# Substitutions in a nanobody directed at a ClpS core domain protein

The target was the adaptor protein ClpS core domain-containing protein from unclassified Lentisphaerota.

Target sequence: MAMPQPDSTHKTDTVTRKELNPICQVVLFNDEANSMEYVVLCLMQVFGHNLSIAAKIMYEAHHRGRAIAEVEDESPANHHLNQLHTHGLNACVERI

Starting nanobody (the binder, numbered sequentially): EVQLVESGGGLVQAGGSLRLSCVASGITSSNYLRAWYRQPPGNERDWVATIFNGFTMYADSVKGRFTVSRDNAKNTLYLQMNSLEPEDTATYYCWDLRDNIWGQGTLVTVSS

Backbone model:
């Protein structure tokens, strides 16, 4: 889904690019206070995930304690983390 | 143990209408999210429509033609399908988020 393409992505220095634009995981943790339905709708709203993807993330967080909600650059990852926190969800950002 | 049973599928001409039903038994919650999915022959299962409380959402391919609704007294979810196209041919499933369960499906065949 996240897509621009592709041909313009030929890179000569991948390490330098990661340092200037670090790639992060937005991690969602298990939530005993909020309903499964609320969590799913939050994921759809915050990340634009379809229902199937949002449900899968919610189930994984429920069953394994944590799930990767999105992989993206640090700036959008922090923006989305703030939105998750505003919705009352437990989450963090981790650099990959 | 929640069980979901779909019905109402059949053969219909393009441009026609069908109403599918999904009856639930064993329900333990009043605030549930339910959805319709469909699986065209030889393809993966695709999301069609969702209902939660009064909130509804639709896949772009069915928006304006399909309406999801429910009757809580009968524990029944409905999918009203209008202006059917051959591309709507699929097995239709209902799904419950909370228990992550599916019905057995009901086949809809739309002929040109």
């Amino acid at each position: 889904m996240a897509m621009p393409q592709p041909d313009s992505t030929h890179k000569t220095d991948t390490v330098t690019r990661k340092e200037l634009n670090p790639i992060c995981q937005v991690v969602l943790f298990n939530d005993e206070a909020n309903s499964m339905e609320y969590v799913v709708l939050c994921l759809m709203q915050v990340f634009g995930h379809n229902l199937s993807i949002a449900a899968k993330i919610m189930y994984e967080a429920h069953h394994r304690g944590r799930a990767i909600a999105e992989v993206e650059d640090e700036s959008p990852a922090n923006h989305h983390l703030n939105q998750l926190h505003t919705h009352g969800l437990n989450a963090c950002v981790e650099r990959i | 143990e929640v069980q979901l049973v779909e019905s109402g599928g059949g053969l219909v001409q393009a441009g026609g209408s069908l109403r599918l039903s999904c009856v639930a038994s064993g329900i333990t919650s009043s605030n549930y999210l339910r959805a319709w999915y469909r699986q065209p022959p030889g393809n993966e299962r695709d999301w069609v429509a969702t209902i939660f409380n009064g909130f509804t959402m639709y896949a772009d391919s069915v928006k304006g033609r399909f309406t999801v609704s429910r009757d809580n007294a009968k524990n029944t979810l409905y999918l009203q399908m209008n202006s059917l196209e051959p591309e709507d041919t699929a097995t239709y499933y209902c799904w419950d988020l909370r228990d992550n369960i599916w019905g057995q499906g009901t086949l809809v065949t739309v002929s040109s």

All structures and binding outcomes described here were computed rather than measured.

## Trial 1

Changing phenylalanine 52 to tyrosine in the binder's CDR2 gave a large predicted gain. Both rings packed against target Glu37 and Leu41, so the contacts did not explain the difference. The added hydroxyl may have suited a partly charged surface while preserving the aromatic packing. This variant became the parent.

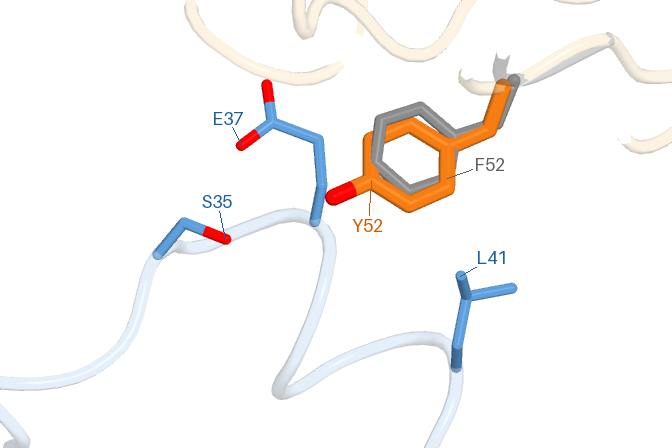
Phenylalanine 52 (gray) to tyrosine (orange), with target Ser35, Glu37 and Leu41 (blue). Here and below, any dashes link polar atoms that lie close in one sampled model; the text goes by what most predictions agree on, which may be fewer bonds.

## Trial 2

Substituting tyrosine 32 to serine (CDR1) and threonine 56 to isoleucine (CDR2) produced a predicted gain. Tyr32 had only grazed target Glu37, whereas the smaller Ser32 hydrogen-bonded to it. Position 56 had no stable contact in either form, and binder Leu33 stopped packing on target Glu37 and Leu41. The new bond was a plausible cause, although neither substitution was tested alone. Both were carried forward.

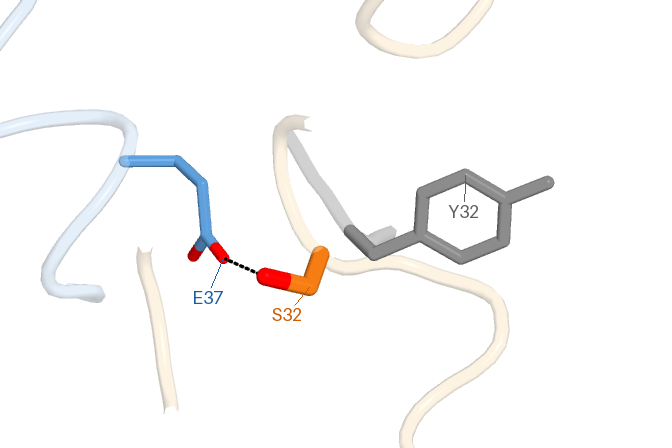
Tyrosine 32 to serine, with target Glu37.

## Trial 3

A predicted loss followed the substitution of asparagine 100 to histidine in CDR3. Asn100 had both packed against and hydrogen-bonded to target Tyr59, but histidine kept only the packing. The ring may have fitted less well than the small amide. New packing by binder Leu33 on target Glu37 and binder Trp47 on target Leu51 did not compensate.

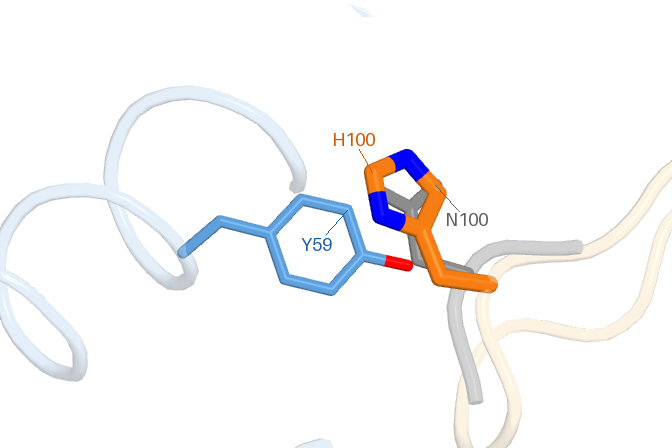
Asparagine 100 to histidine, with target Tyr59.

## Trial 4

Asparagine 31 to serine (CDR1), combined with arginine 98 to lysine (CDR3), gave a predicted loss. Position 31 remained in marginal contact with target Glu37, and Lys98 preserved the salt bridge to that residue. The contacts thus offered no explanation, although arginine's guanidinium can engage a carboxylate more extensively than lysine's amine.

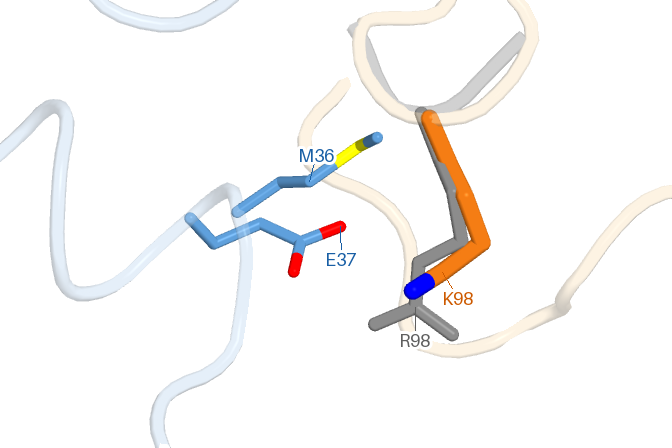
Arginine 98 to lysine, with target Met36 and Glu37.

## Trial 5

With serine 30 to asparagine (CDR1) and asparagine 53 to glutamate (CDR2), predicted binding was essentially unchanged. Neither position made a lasting contact with the target before or after, which probably explained why even an added charge was tolerated. The parent was retained.

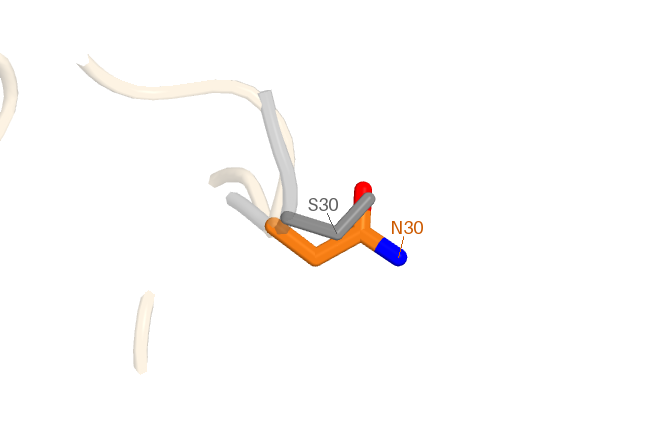
Serine 30 to asparagine, with no target residue near enough to draw.

## Trial 6

Tyrosine 52 to isoleucine, phenylalanine 55 to leucine (both CDR2) and leucine 97 to glycine (CDR3) together caused a large predicted loss. The variant could not be placed reliably on the target. In the parent, the two rings had covered target Leu41, while Leu97 had packed against target Met36, Glu37, Val40, Met58 and Tyr59 and hydrogen-bonded to Tyr59 through its backbone. Removing both rings and the leucine side chain probably stripped away too much nonpolar surface.

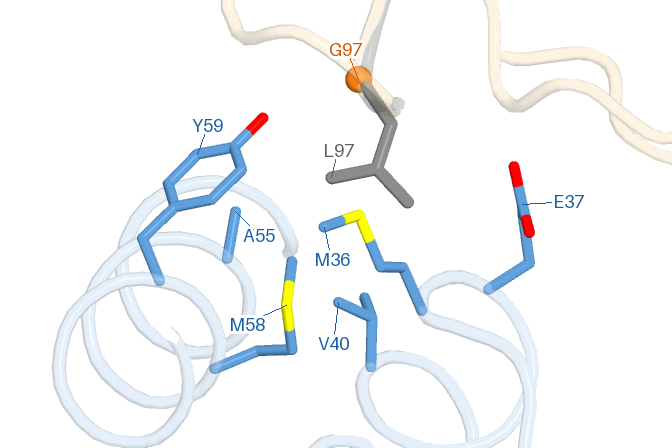
Leucine 97 to glycine, overlaid on the parent's pose, with target Met36, Glu37, Val40, Ala55, Met58 and Tyr59.

## Trial 7

The pairing of asparagine 31 to tryptophan (CDR1) and threonine 50 to glutamate (CDR2) led to a large predicted loss. Despite its size, Trp31 still only brushed target Glu37. Glu50 lay against target Leu51, as threonine had, and binder Leu97 lost its contact with target Met58. A carboxylate beside a hydrophobic side chain may have been costly to desolvate, though a contribution from tryptophan could not be excluded.

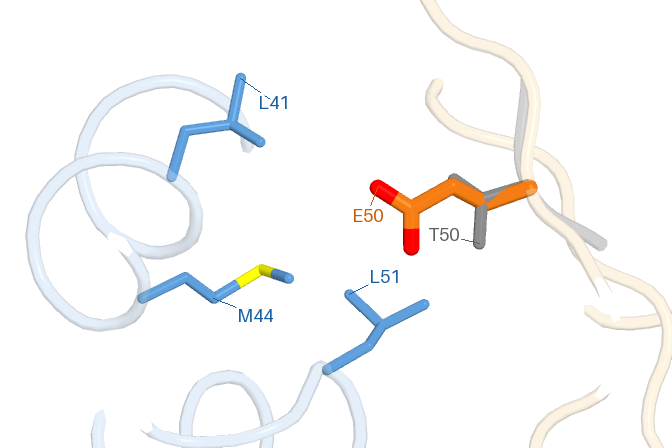
Threonine 50 to glutamate, with target Leu41, Met44 and Leu51.

## Trial 8

A large predicted loss resulted from serine 32 to lysine, tyrosine 52 to lysine and arginine 98 to histidine. No dependable model of the complex emerged. All three parent residues had engaged target Glu37, by a hydrogen bond, packing and a salt bridge, respectively. Two lysines evidently could not replace that arrangement, suggesting that geometry mattered as well as complementary charge.

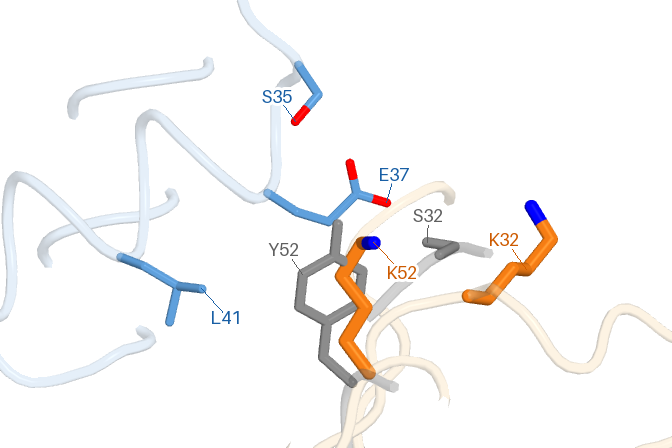
Tyrosine 52 to lysine and serine 32 to lysine, with target Ser35, Glu37 and Leu41.

## Trial 9

Phenylalanine 55 to isoleucine with asparagine 100 to tyrosine yielded a predicted loss. Ile55 still packed on target Leu41, but Tyr100 met target Tyr59 without the hydrogen bond, and binder Trp95 lost its packing on Tyr59. Binder Leu33, Tyr37 and Trp47 gained contacts elsewhere. As with histidine, a bulkier residue at position 100 may have fitted poorly, although removing the ring at position 55 could also have contributed.

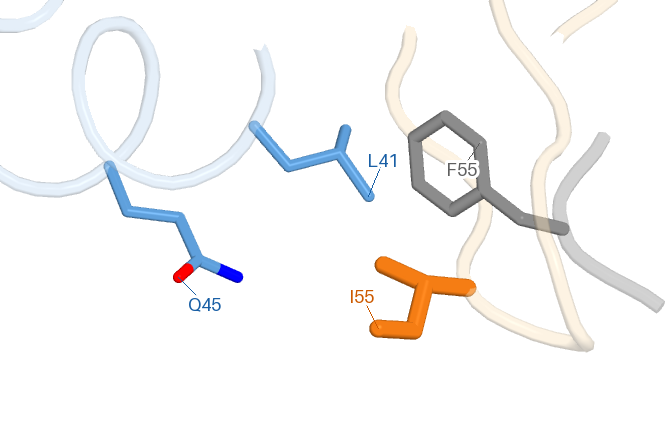
Phenylalanine 55 to isoleucine, with target Leu41 and Gln45.

## Trial 10

Two CDR3 substitutions, aspartate 96 to isoleucine and asparagine 100 to lysine, brought a large predicted loss. Position 96 gave up its faint contact with target Tyr59, and Lys100 packed on that ring without hydrogen-bonding to it. Binder Trp95 left target Ala55, while binder Trp47 gained packing on target Met44 and Leu51. These shifts suggested that CDR3 was seated differently.

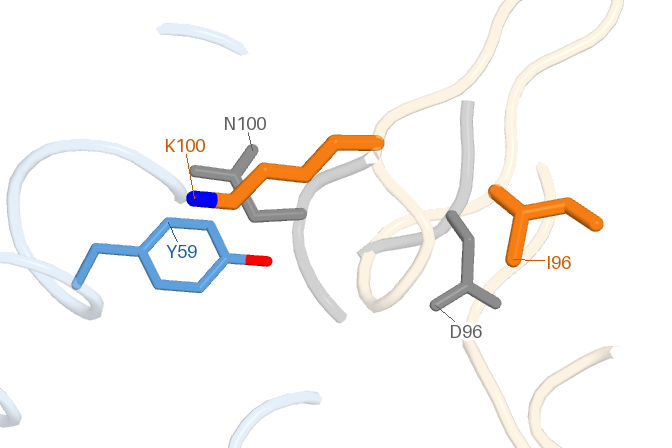
Asparagine 100 to lysine and aspartate 96 to isoleucine, with target Tyr59.

## Trial 11

On its own, leucine 97 to methionine gave a predicted loss. Methionine kept the packing on target Met36, Glu37 and Val40 but lost that on Met58 and Tyr59, along with the backbone hydrogen bond. Binder Trp95 and Asn100 also lost packing on Tyr59, and Trp95 on target Ala55, while binder Leu33 and Trp47 made new contacts. Leucine's compact, branched shape appeared to anchor the loop better than a flexible chain.

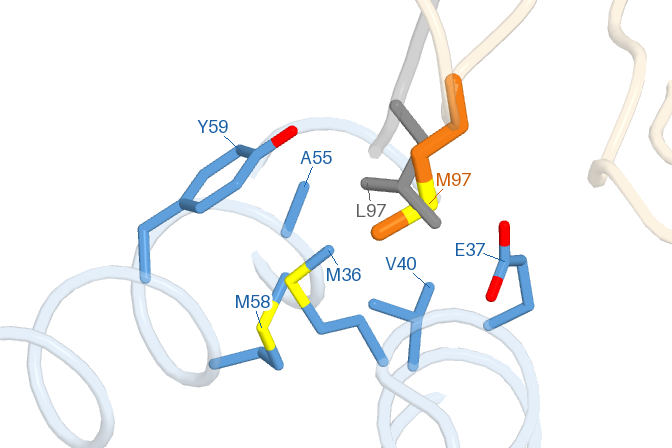
Leucine 97 to methionine, with target Met36, Glu37, Val40, Ala55, Met58 and Tyr59.

## Trial 12

Asparagine 53 to lysine made no appreciable difference to predicted binding. Like asparagine and glutamate before it, lysine formed no persistent target contact, so this CDR2 position seemed indifferent to charge. Binder Leu33 and Trp47 gained packing without evident benefit, and the parent was kept.

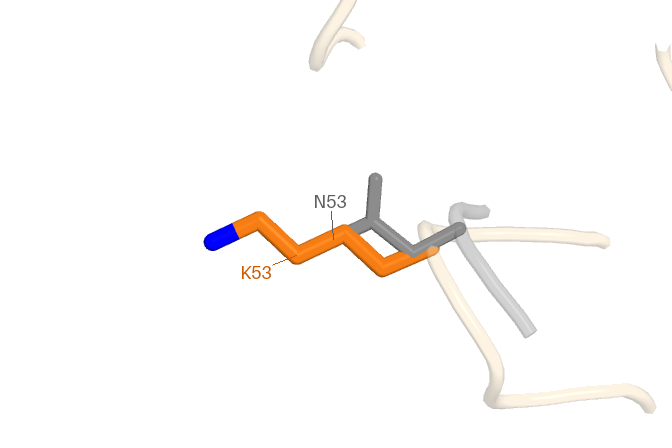
Asparagine 53 to lysine, with no target residue within drawing range.

## Trial 13

Together, phenylalanine 55 to tyrosine, methionine 57 to aspartate (both CDR2) and aspartate 99 to asparagine (CDR3) gave a predicted gain. Tyr55 preserved the aromatic packing on target Leu41. Met57 had touched target Met44 in the starting design, but positions 57 and 99 had no stable contact in either the parent or this variant. The contacts did not account for the gain, and no single substitution could be credited. This variant became the parent.

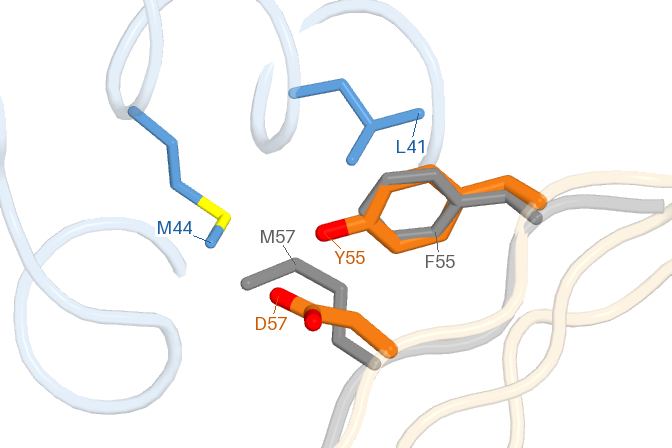
Phenylalanine 55 to tyrosine and methionine 57 to aspartate, with target Leu41 and Met44.

## Trial 14

Changing leucine 97 to phenylalanine caused a large predicted loss. The ring kept all of leucine's contacts and additionally reached target Met36 and Ala55. However, binder Ser32 and the backbone of binder Leu33 both lost their hydrogen bonds to target Glu37. The larger side chain may have displaced Glu37 relative to CDR1, at a cost that extra packing could not repay.

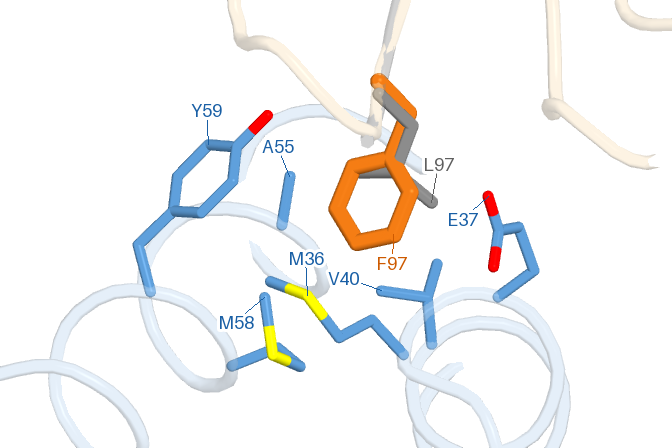
Leucine 97 to phenylalanine, with target Met36, Glu37, Val40, Ala55, Met58 and Tyr59.

## Trial 15

Serine 32 to arginine with arginine 98 to asparagine produced a large predicted loss. The variant's position on the target was uncertain. The parent's hydrogen bond and salt bridge to target Glu37 had come from these residues, and relocating the arginine to CDR1 did not rescue the interface. As in trial 8, a long side chain at position 32, the absence of Arg98, or both may have been responsible.

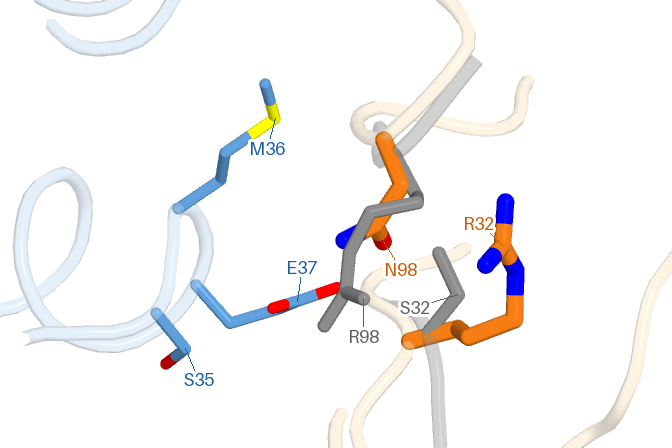
Arginine 98 to asparagine and serine 32 to arginine, overlaid on the parent's pose, with target Ser35, Met36 and Glu37.

## Trial 16

For leucine 33 to tyrosine (CDR1), tyrosine 55 to tryptophan and asparagine 100 to serine, the result was a large predicted loss. No credible binding arrangement was found. In the parent, Leu33 had packed on target Leu51 and hydrogen-bonded to target Glu37 through its backbone, while Tyr55 and Asn100 had rested on target Leu41 and Tyr59. The enlarged side chains may have crowded the interface, but individual effects were unresolved.

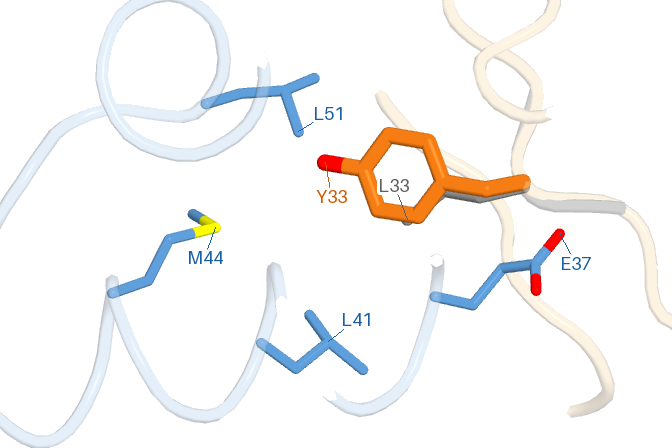
Leucine 33 to tyrosine, overlaid on the parent's pose, with target Glu37, Leu41, Met44 and Leu51.

## Final design and target preferences

The best design came from trial 13 and carried the substitutions of trials 1, 2 and 13. It showed a large predicted gain over the start, with a confidently modelled interface.

Final sequence: EVQLVESGGGLVQAGGSLRLSCVASGITSSNSLRAWYRQPPGNERDWVATIYNGYIDYADSVKGRFTVSRDNAKNTLYLQMNSLEPEDTATYYCWDLRNNIWGQGTLVTVSS

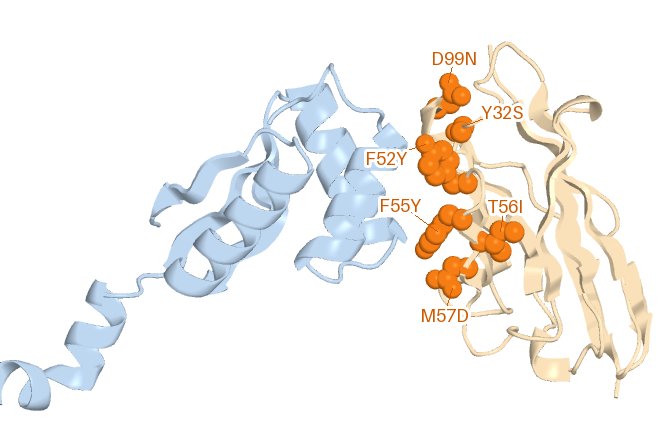
The final complex, with the target pale blue, the binder pale orange and side chains differing from the start as orange spheres.

The predictions favored a binder that surrounded target Glu37 with a small hydroxyl donor (Ser32), a backbone hydrogen bond (Leu33) and a salt bridge (Arg98). They also favored nonpolar cover for the target's helices, with binder Tyr52 and Tyr55 on Leu41 and binder Leu97 against Val40, Met58 and Tyr59. Binder Trp95 spanned target Leu51, Ala55 and Tyr59, and framework Tyr37 hydrogen-bonded to target Ser52, although neither binder residue was varied. Asparagine remained preferred at binder position 100, even though it only packed on target Tyr59 in the final model.

Binder positions 30 and 53 tolerated the polar replacements tried. The predictions disfavored methionine or phenylalanine at position 97 and histidine at position 100. With less certainty, since they came in combinations, they also disfavored long basic residues at position 32, a carboxylate at position 50, removal of the rings at positions 52 and 55, and replacement of Arg98.